# Substitutions in a minibinder against an actinomycete AlkB

The target surface covered here is made mostly of loops, with a few strand residues among them. It is rich in arginines, which lie between tyrosines and small hydrophobic patches. It belongs to the alpha-ketoglutarate-dependent dioxygenase AlkB from Actinomycetes, and the binder is a helical miniprotein of 66 residues. All structures and effects on binding described here are computed, not measured.

Target sequence: MPETSGQLPFDGDPPTDPQPPPGSSLNPPPSRSPNPLPCPAAAPPPEAGAVPVPVPGLIHVGDWLGPEARAELLAEIDAAPWSTPLRRRVQHYGHRYDYGRRGVTADVRSTVPPLPVWARRMAARLVREEFLDRAAEQVIVNEYEPGQGISAHVDSVPEFGPVVAAVSLGSRCLMDFTHPGDGTRLAVPLAPGDLLVLTGPARFTWRHAIAARKSDPGATGRVPRGRRVSVTFRTLARPDRA

Starting binder: MKEEEVREAVEEFYKNPELLEDKKNPKYEKHMKVIEEIAKKEGVSIDGDDELNHFLGDLEYKYLGE

Predicted complex (target, then binder):
Amino acid sequence: MPETSGQLPFDGDPPTDPQPPPGSSLNPPPSRSPNPLPCPAAAPPPEAGAVPVPVPGLIHVGDWLGPEARAELLAEIDAAPWSTPLRRRVQHYGHRYDYGRRGVTADVRSTVPPLPVWARRMAARLVREEFLDRAAEQVIVNEYEPGQGISAHVDSVPEFGPVVAAVSLGSRCLMDFTHPGDGTRLAVPLAPGDLLVLTGPARFTWRHAIAARKSDPGATGRVPRGRRVSVTFRTLARPDRA
Amino acid sequence: MKEEEVREAVEEFYKNPELLEDKKNPKYEKHMKVIEEIAKKEGVSIDGDDELNHFLGDLEYKYLGE
Repeated sequence: MPETSGQLPFDGDPPTDPQPPPGSSLNPPPSRSPNPLPCPAAAPPPEAGAVPVPVPGLIHVGDWLGPEARAELLAEIDAAPWSTPLRRRVQHYGHRYDYGRRGVTADVRSTVPPLPVWARRMAARLVREEFLDRAAEQVIVNEYEPGQGISAHVDSVPEFGPVVAAVSLGSRCLMDFTHPGDGTRLAVPLAPGDLLVLTGPARFTWRHAIAARKSDPGATGRVPRGRRVSVTFRTLARPDRA
Repeated sequence: MKEEEVREAVEEFYKNPELLEDKKNPKYEKHMKVIEEIAKKEGVSIDGDDELNHFLGDLEYKYLGE
């Protein structure tokens, strides 16, 4: 019984997970741009009493899954079948695509399994803890090998609801949030077991990315990336009542 | 040439990610056609937004970064 008072399911061990073999390793925004964003202005260094400005609407909960829970979840994920549509591993549950956007066929949707028990439990917990107002209808598991990332984006607004929740497993990484108006950039460290919830501006305005690189800058030098697995929970968009 | 055309398309979306939401812009159609040709050549689907965003990340690695 992994649960203690007020606990979360899947309370597992600390982030000592070995990383899978490396994938692509690139530094998309700063390495490719000769003039990187002015990070000190958007995320000033901590000095006497200063607190970095957070991304508005971003909720970041450390150790949302404890070490034992996240180790058990990762093992269960790894025991399930993976798909490799882009030469990287992914698992889709519940729903996969919006029919009206890119001509996705019904047969692609018909091959998506329902949410497994662990995903239904986590979806229920997200509602119980008031991060989502209803249970997520789609869960996607993405693997990132060292070097692999995802381009800066906002999760589809026509397809998905106003809140997106993601849980990090495996190795840590930095997620970059950039504001489209002024280019303000904030790096958010994601550790294994962390919950990240995108609401308001973080969901609708700021773009998030994981730079395609094999290491991240850190306080005492670069930190190598290992294998990371993300589990993203989304509700489907409903006709907006506004 | 062809590689330069690919690099230009990838760089344009990388520097101007809002273009991905502006599908009536002639630059979107021009550059997305290039991205779609690469995806077809590699035998991968980019029909969903998740797939497109990951694929663009892979192309940024291959054509823009080190």

The binder's fourth helix makes most of the starting contacts. Its Asp50, Glu51, Asp58 and Glu60 form salt bridges with target Arg234, Arg96, Arg88 and Arg32, respectively, while its Asn53, His54, Phe55 and Tyr61 pack against the surface. Each variant is built on and compared with the reference, the best design so far, which at first is the starting binder. Substitutions always refer to the binder.

## 1. Tyr14Arg and His54Thr

Together, Tyr14Arg and His54Thr are predicted to weaken binding. In the first helix, Tyr14 rests against target Arg32, whereas the arginine finds no steady partner. His54 packs against target Arg88, Tyr144 and Ile150 and hydrogen-bonds to Tyr144. The shorter threonine keeps only Arg88, probably for lack of reach. The binder shifts, bringing its Tyr61 against target Gly147.

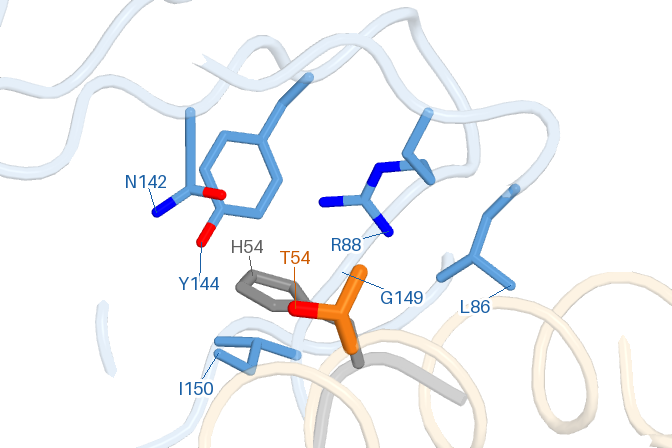
His54Thr near target Arg88, Tyr144 and Ile150, with the old side chain in gray, the new one in orange and target residues in blue. Throughout, dashed lines are the polar contacts of just the one model drawn; the text goes by what most predictions agree on, which may be fewer bonds.

## 2. Lys23Leu and Asp49Phe

The predicted effect of Lys23Leu with Asp49Phe is negative. Both remove a like-charge pairing: loop residue Lys23 lies near target Arg102, and Asp49, in the fourth helix, near target Glu159. In the shifted pose, however, the leucine has no lasting contact and the phenylalanine only grazes target Tyr99 and Ser156. Exposing hydrophobic side chains with so little to cover may outweigh any relief from repulsion.

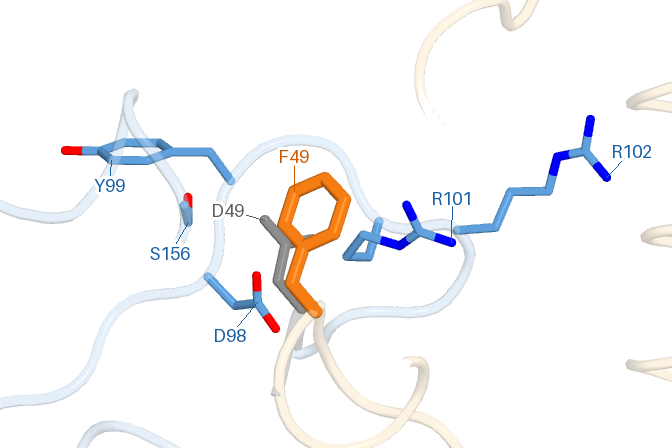
Asp49Phe with target Tyr99, Arg101, Arg102 and Ser156.

## 3. Leu56Met and Tyr61Thr

Leu56Met and Tyr61Thr, both in the fourth helix, are predicted to weaken binding sharply. Methionine brushes target Ser151 as leucine does, and threonine still meets target Ala212, although the pose moves. These contacts do not explain the loss. A small, beta-branched threonine may suit the helix less than tyrosine, but neither substitution is tested alone.

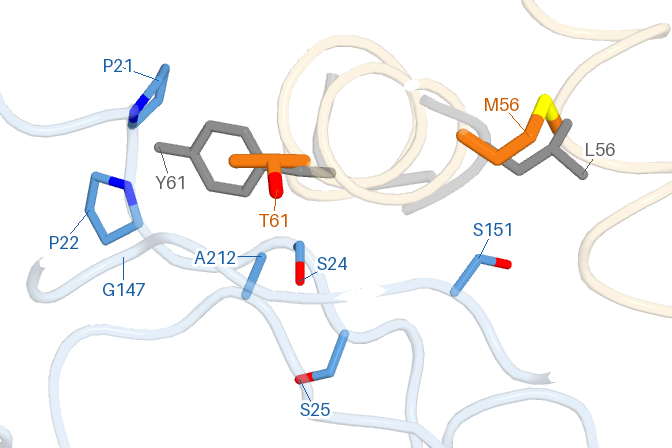
Tyr61Thr and Leu56Met with target Gly147, Ser151 and Ala212.

## 4. Lys62Gly

Lys62Gly has a strongly negative predicted effect. Lys62 makes no steady contact with the target, yet the variant cannot be placed with confidence. Glycine favors a flexible backbone, so it may loosen the fourth helix, which presents the main contact residues.

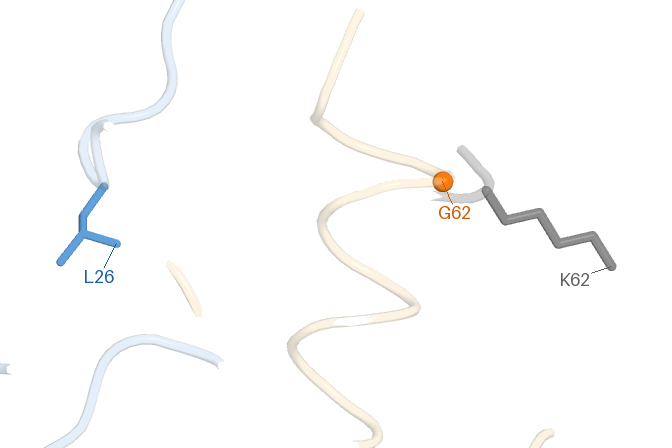
Lys62Gly near target Leu26.

## 5. Gly48Asp

Gly48Asp is predicted to weaken binding greatly. The glycine, in the loop before the fourth helix, has no steady partner, and the aspartate gains a salt bridge to target Arg96. But the binder moves, and its Glu21 loses the bridge to target Arg207. The new charge pair may come at the price of a poorer overall fit.

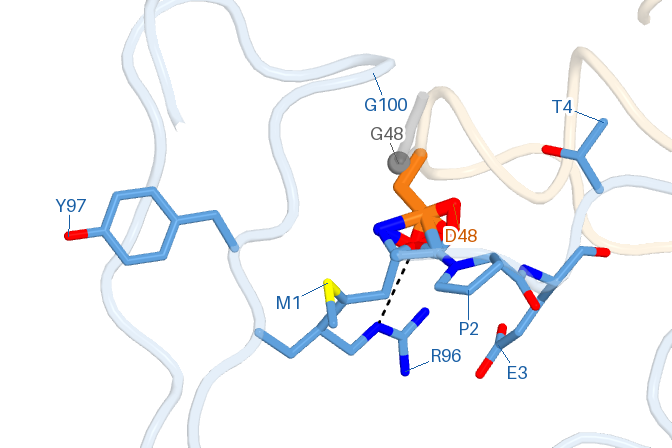
Gly48Asp with target Arg96, Tyr97 and Gly100.

## 6. Asp58Ser

With Asp58Ser, the predicted effect is large and negative. The aspartate pairs with target Arg88, the same arginine that binder His54 packs against. Serine is polar but shorter and uncharged, and no reliable pose emerges, which suggests that this salt bridge helps seat the helix.

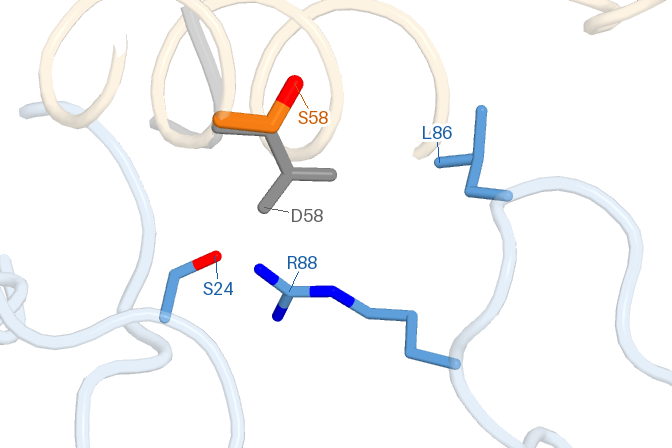
Asp58Ser overlaid on the reference pose, with target Leu86 and Arg88.

## 7. Glu42Tyr and Glu66Lys

Combining Glu42Tyr and Glu66Lys is predicted to weaken binding severely. Neither glutamate, one in the third helix and one at the C-terminus, touches the target steadily, and the variant's placement is uncertain. Direct contacts offer no explanation, though a less negative binder may be less attracted to this arginine-rich surface.

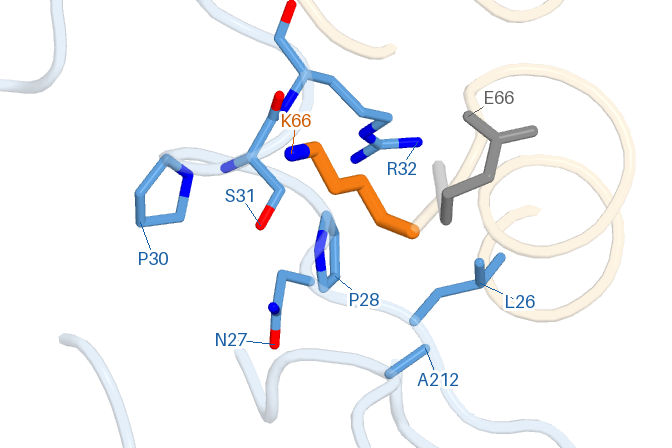
Glu66Lys overlaid on the reference pose, with target Pro30, Ser31 and Arg32.

## 8. Glu60Asp and Tyr61Lys

The pair Glu60Asp and Tyr61Lys has a strongly negative predicted effect. Glu60 forms a salt bridge with target Arg32 and a hydrogen bond with target Ser151, and Tyr61 covers target Ala212. Aspartate keeps the charge with less reach, while lysine replaces a ring with a flexible cation. Either could account for the lack of a dependable pose.

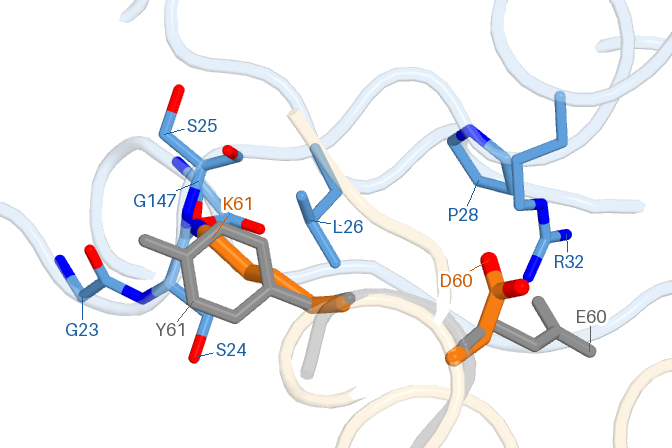
Glu60Asp and Tyr61Lys overlaid on the reference pose, with target Leu26, Arg32 and Gly147.

## 9. Tyr14Arg

On its own, Tyr14Arg leaves predicted binding about the same, and the reference stays. The packing against target Arg32 disappears and the pose shifts, so that contact seems dispensable. This points to His54Thr, with its lost contacts to target Tyr144 and Ile150, as the likely cause of the decline in variant 1.

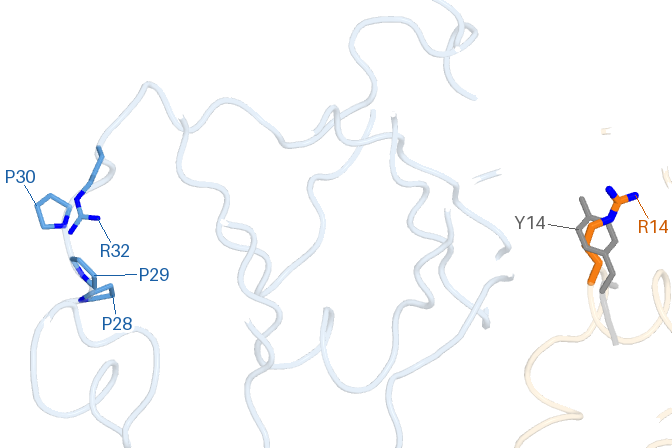
Tyr14Arg with target Pro28, Pro29, Pro30 and Arg32.

## 10. Asp58Met

Asp58Met is predicted to weaken binding substantially. Methionine is long enough to lie along target Arg88 but cannot form the aspartate's salt bridge, and again the binder has no convincing placement. Since a small polar residue and a longer hydrophobic one fare alike, the charge is probably what matters.

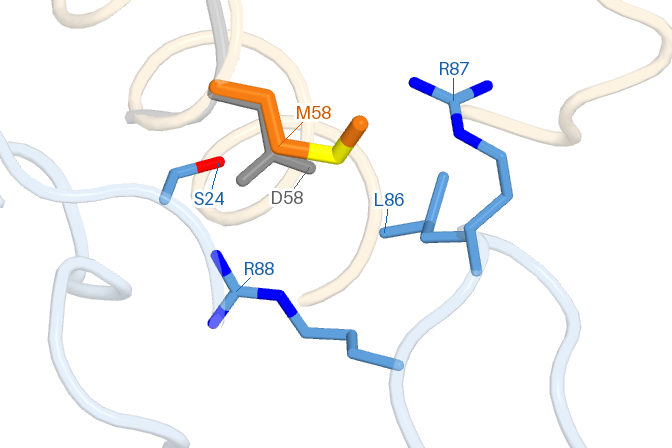
Asp58Met overlaid on the reference pose, with target Leu86, Arg87 and Arg88.

## 11. Val44Met

Val44Met is predicted to strengthen binding. In the loop after the third helix, valine packs only against target Leu86. Methionine keeps that contact and, with a shift in pose, also reaches target Arg87. Its longer, flexible side chain can plausibly cover the nonpolar stem of the arginine. This variant becomes the reference, and Met44 is carried forward.

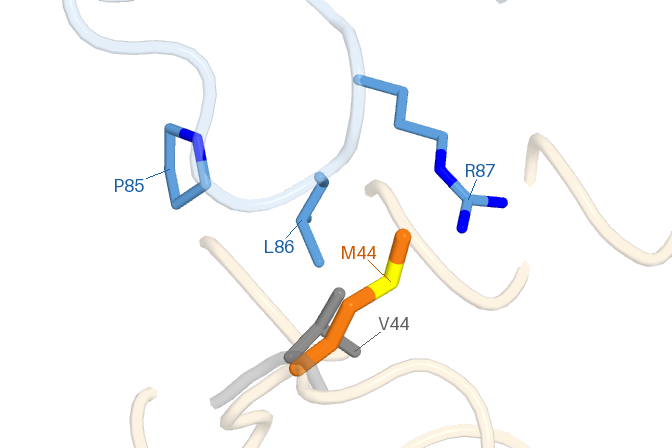
Val44Met with target Pro85, Leu86 and Arg87.

## 12. Ile46Asp

The predicted effect of Ile46Asp is strongly negative. This loop isoleucine only skims target Leu86, whereas the aspartate meets target Pro85 and forms a salt bridge with Arg96. The binder slides, so that its Met44, Ser45 and Glu51 also engage Pro85, but Met44 leaves target Arg87 and Glu51 leaves target Leu86. As in variant 5, an extra acid aimed at Arg96 seems to disturb a better arrangement.

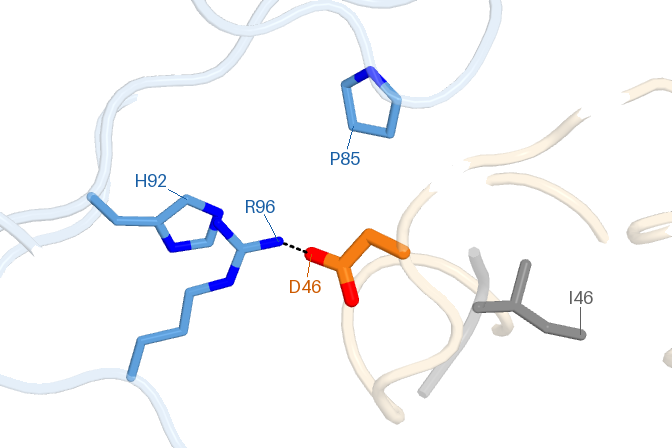
Ile46Asp with target Pro85, His92 and Arg96, the earlier binder overlaid on the new pose.

## 13. Leu20Ala and Glu51Ile

Leu20Ala with Glu51Ile is predicted to weaken binding by a wide margin. Isoleucine keeps the glutamate's packing on target Leu86 and adds Pro85, but gives up the salt bridge to Arg96, and the pose changes. Position 20, in the second helix, has no steady target contact as either residue. The cost could lie in the lost bridge or in poorer packing within the binder.

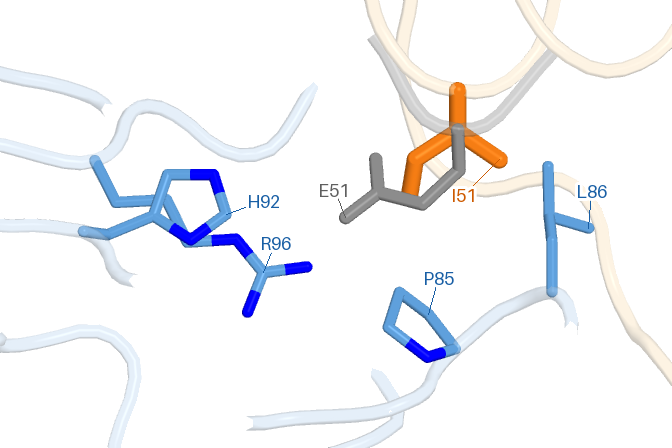
Glu51Ile with target Pro85, Leu86 and Arg96.

## 14. Leu56Arg and Asp58Trp

For Leu56Arg and Asp58Trp together, the predicted effect is heavily negative. A charged residue replaces the leucine that brushes target Ser151, and a bulky ring replaces the partner of target Arg88. No pose can be trusted. The result fits the other replacements of Asp58, although the added arginine may contribute.

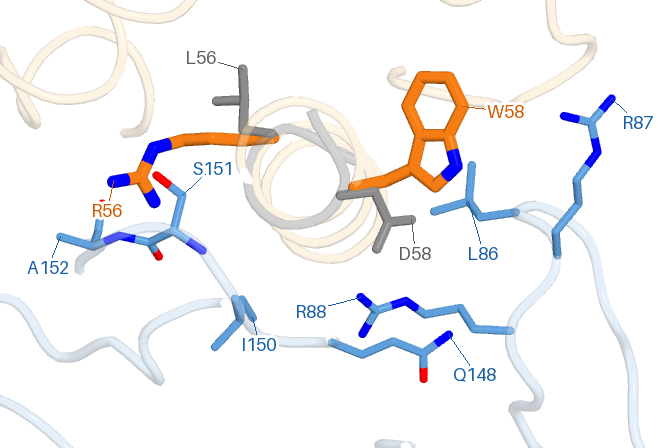
Asp58Trp and Leu56Arg overlaid on the reference pose, with target Arg88, Ile150 and Ser151.

## 15. Asp49Lys and Tyr61Val

Asp49Lys and Tyr61Val are jointly predicted to weaken binding drastically. Lysine could in principle attract target Glu159, which the aspartate faces, but the complex is too uncertain to show this. Valine removes the ring that lies on target Gly147 and Ala212 in the reference. Every replacement of Tyr61 so far accompanies a large loss, though always alongside another substitution.

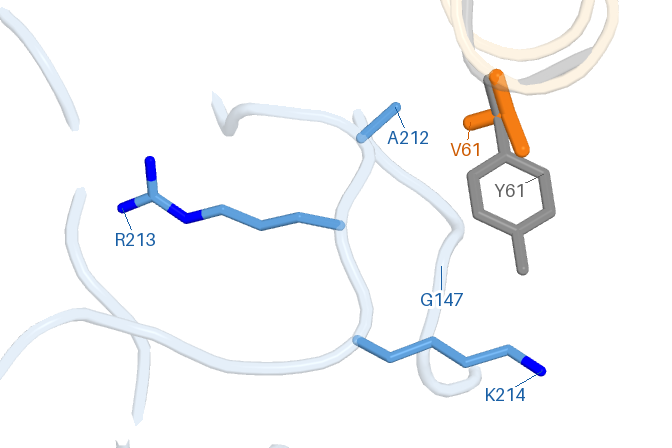
Tyr61Val overlaid on the reference pose, with target Gly147, Ala212 and Lys214.

## 16. Asp47Trp

Asp47Trp has an essentially neutral predicted effect and is not carried forward. The loop aspartate makes glancing contact with target Asp98, Gly100 and Arg101, while the tryptophan packs against target Val104. The position evidently has room for a large ring, but the new hydrophobic contact may only offset what the aspartate provides.

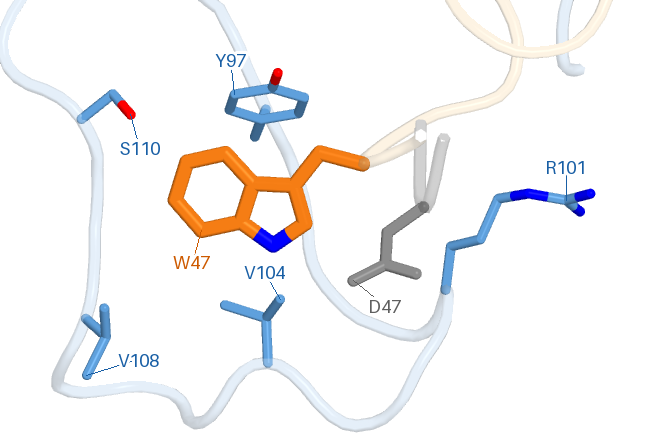
Asp47Trp with target Tyr97, Arg101 and Val104.

## 17. Met44Ile and Ile46Leu

Making Met44Ile and Ile46Leu together is predicted to weaken binding. Like the original valine, the branched isoleucine at position 44 touches target Leu86 but misses Arg87. At position 46, leucine skims Leu86 just as isoleucine does. Lost reach at position 44 is the likelier explanation, in agreement with variant 11.

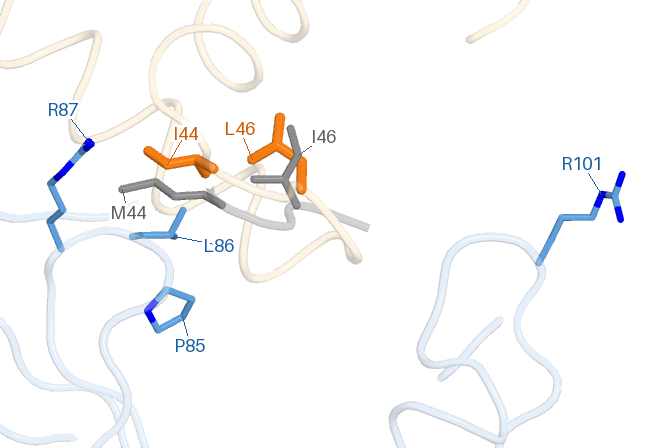
Met44Ile and Ile46Leu with target Pro85, Leu86 and Arg87.

## 18. Glu21Tyr and Gly48His

Glu21Tyr with Gly48His is predicted to strengthen binding greatly. In the second helix, Tyr21 gives up the glutamate's salt bridge to target Arg207, packs against Arg207 and Val154, and hydrogen-bonds to the Val154 backbone. Binder Glu18 takes over the bridge and also rests on target Pro180. Where Gly48 only grazes target Asp98, His48 packs against Tyr97 and hydrogen-bonds to the Tyr99 backbone.

Nearby, binder Ile46 settles against target Arg101, and Asp49 is no longer close to target Glu159. Binder Pro17 loses its packing on target Arg207, as does Glu51 on target Leu86. Each new ring combines packing with a backbone hydrogen bond, which plausibly explains the gain, but their shares cannot be separated. Both substitutions are kept.

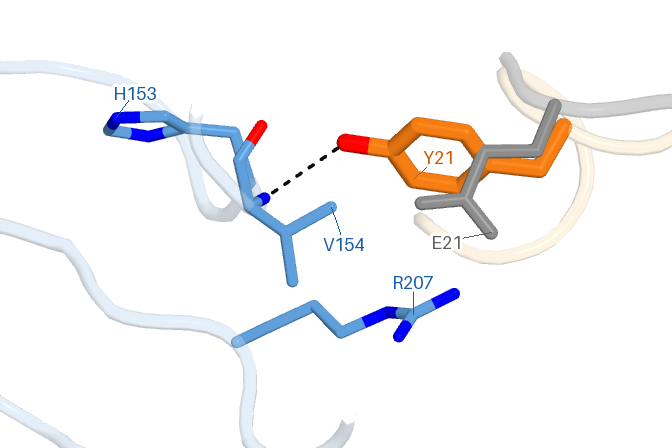
Glu21Tyr with target His153, Val154 and Arg207.

## The final design

Variant 18 is the best design overall. It carries Glu21Tyr, Val44Met and Gly48His, has a confidently modelled interface, and is predicted to bind far more strongly than the starting binder.

Final binder: MKEEEVREAVEEFYKNPELLYDKKNPKYEKHMKVIEEIAKKEGMSIDHDDELNHFLGDLEYKYLGE

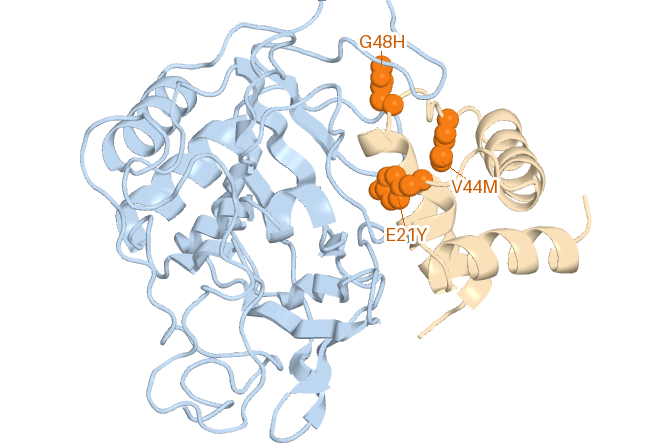
The whole final complex, with the target in pale blue, the binder in pale orange and side chains that differ from the start as orange spheres.

## What this target wants from a binder

The predictions favor an intact fourth helix with an acid at position 58 for target Arg88 and, by inference, histidine at 54 for target Tyr144 and Ile150. An aromatic residue at 61, lying on target Gly147, Ala212 and Lys214, also looks worth keeping, although it is never changed alone. Binder Asp50, Asn53 and Phe55 hold their contacts with target Arg234, Ser151 and Leu86, respectively, but are untested.

Around that helix, the predictions favor a long, flexible hydrophobic residue at 44 that spans target Leu86 and Arg87. They also favor hydrogen-bonding rings at 21 and 48, tested only as a pair, facing target Val154 and Arg207 on one side and Tyr97 and Tyr99 on the other. Positions 14 and 47 each tolerate the one substitution tried.

The modelled results argue against glycine at 62, against removing the charge at 58, and against extra aspartates at 46 or 48. Acids suit this arginine-rich surface, but a new salt bridge is unlikely to help if the binder must give up existing contacts to make it.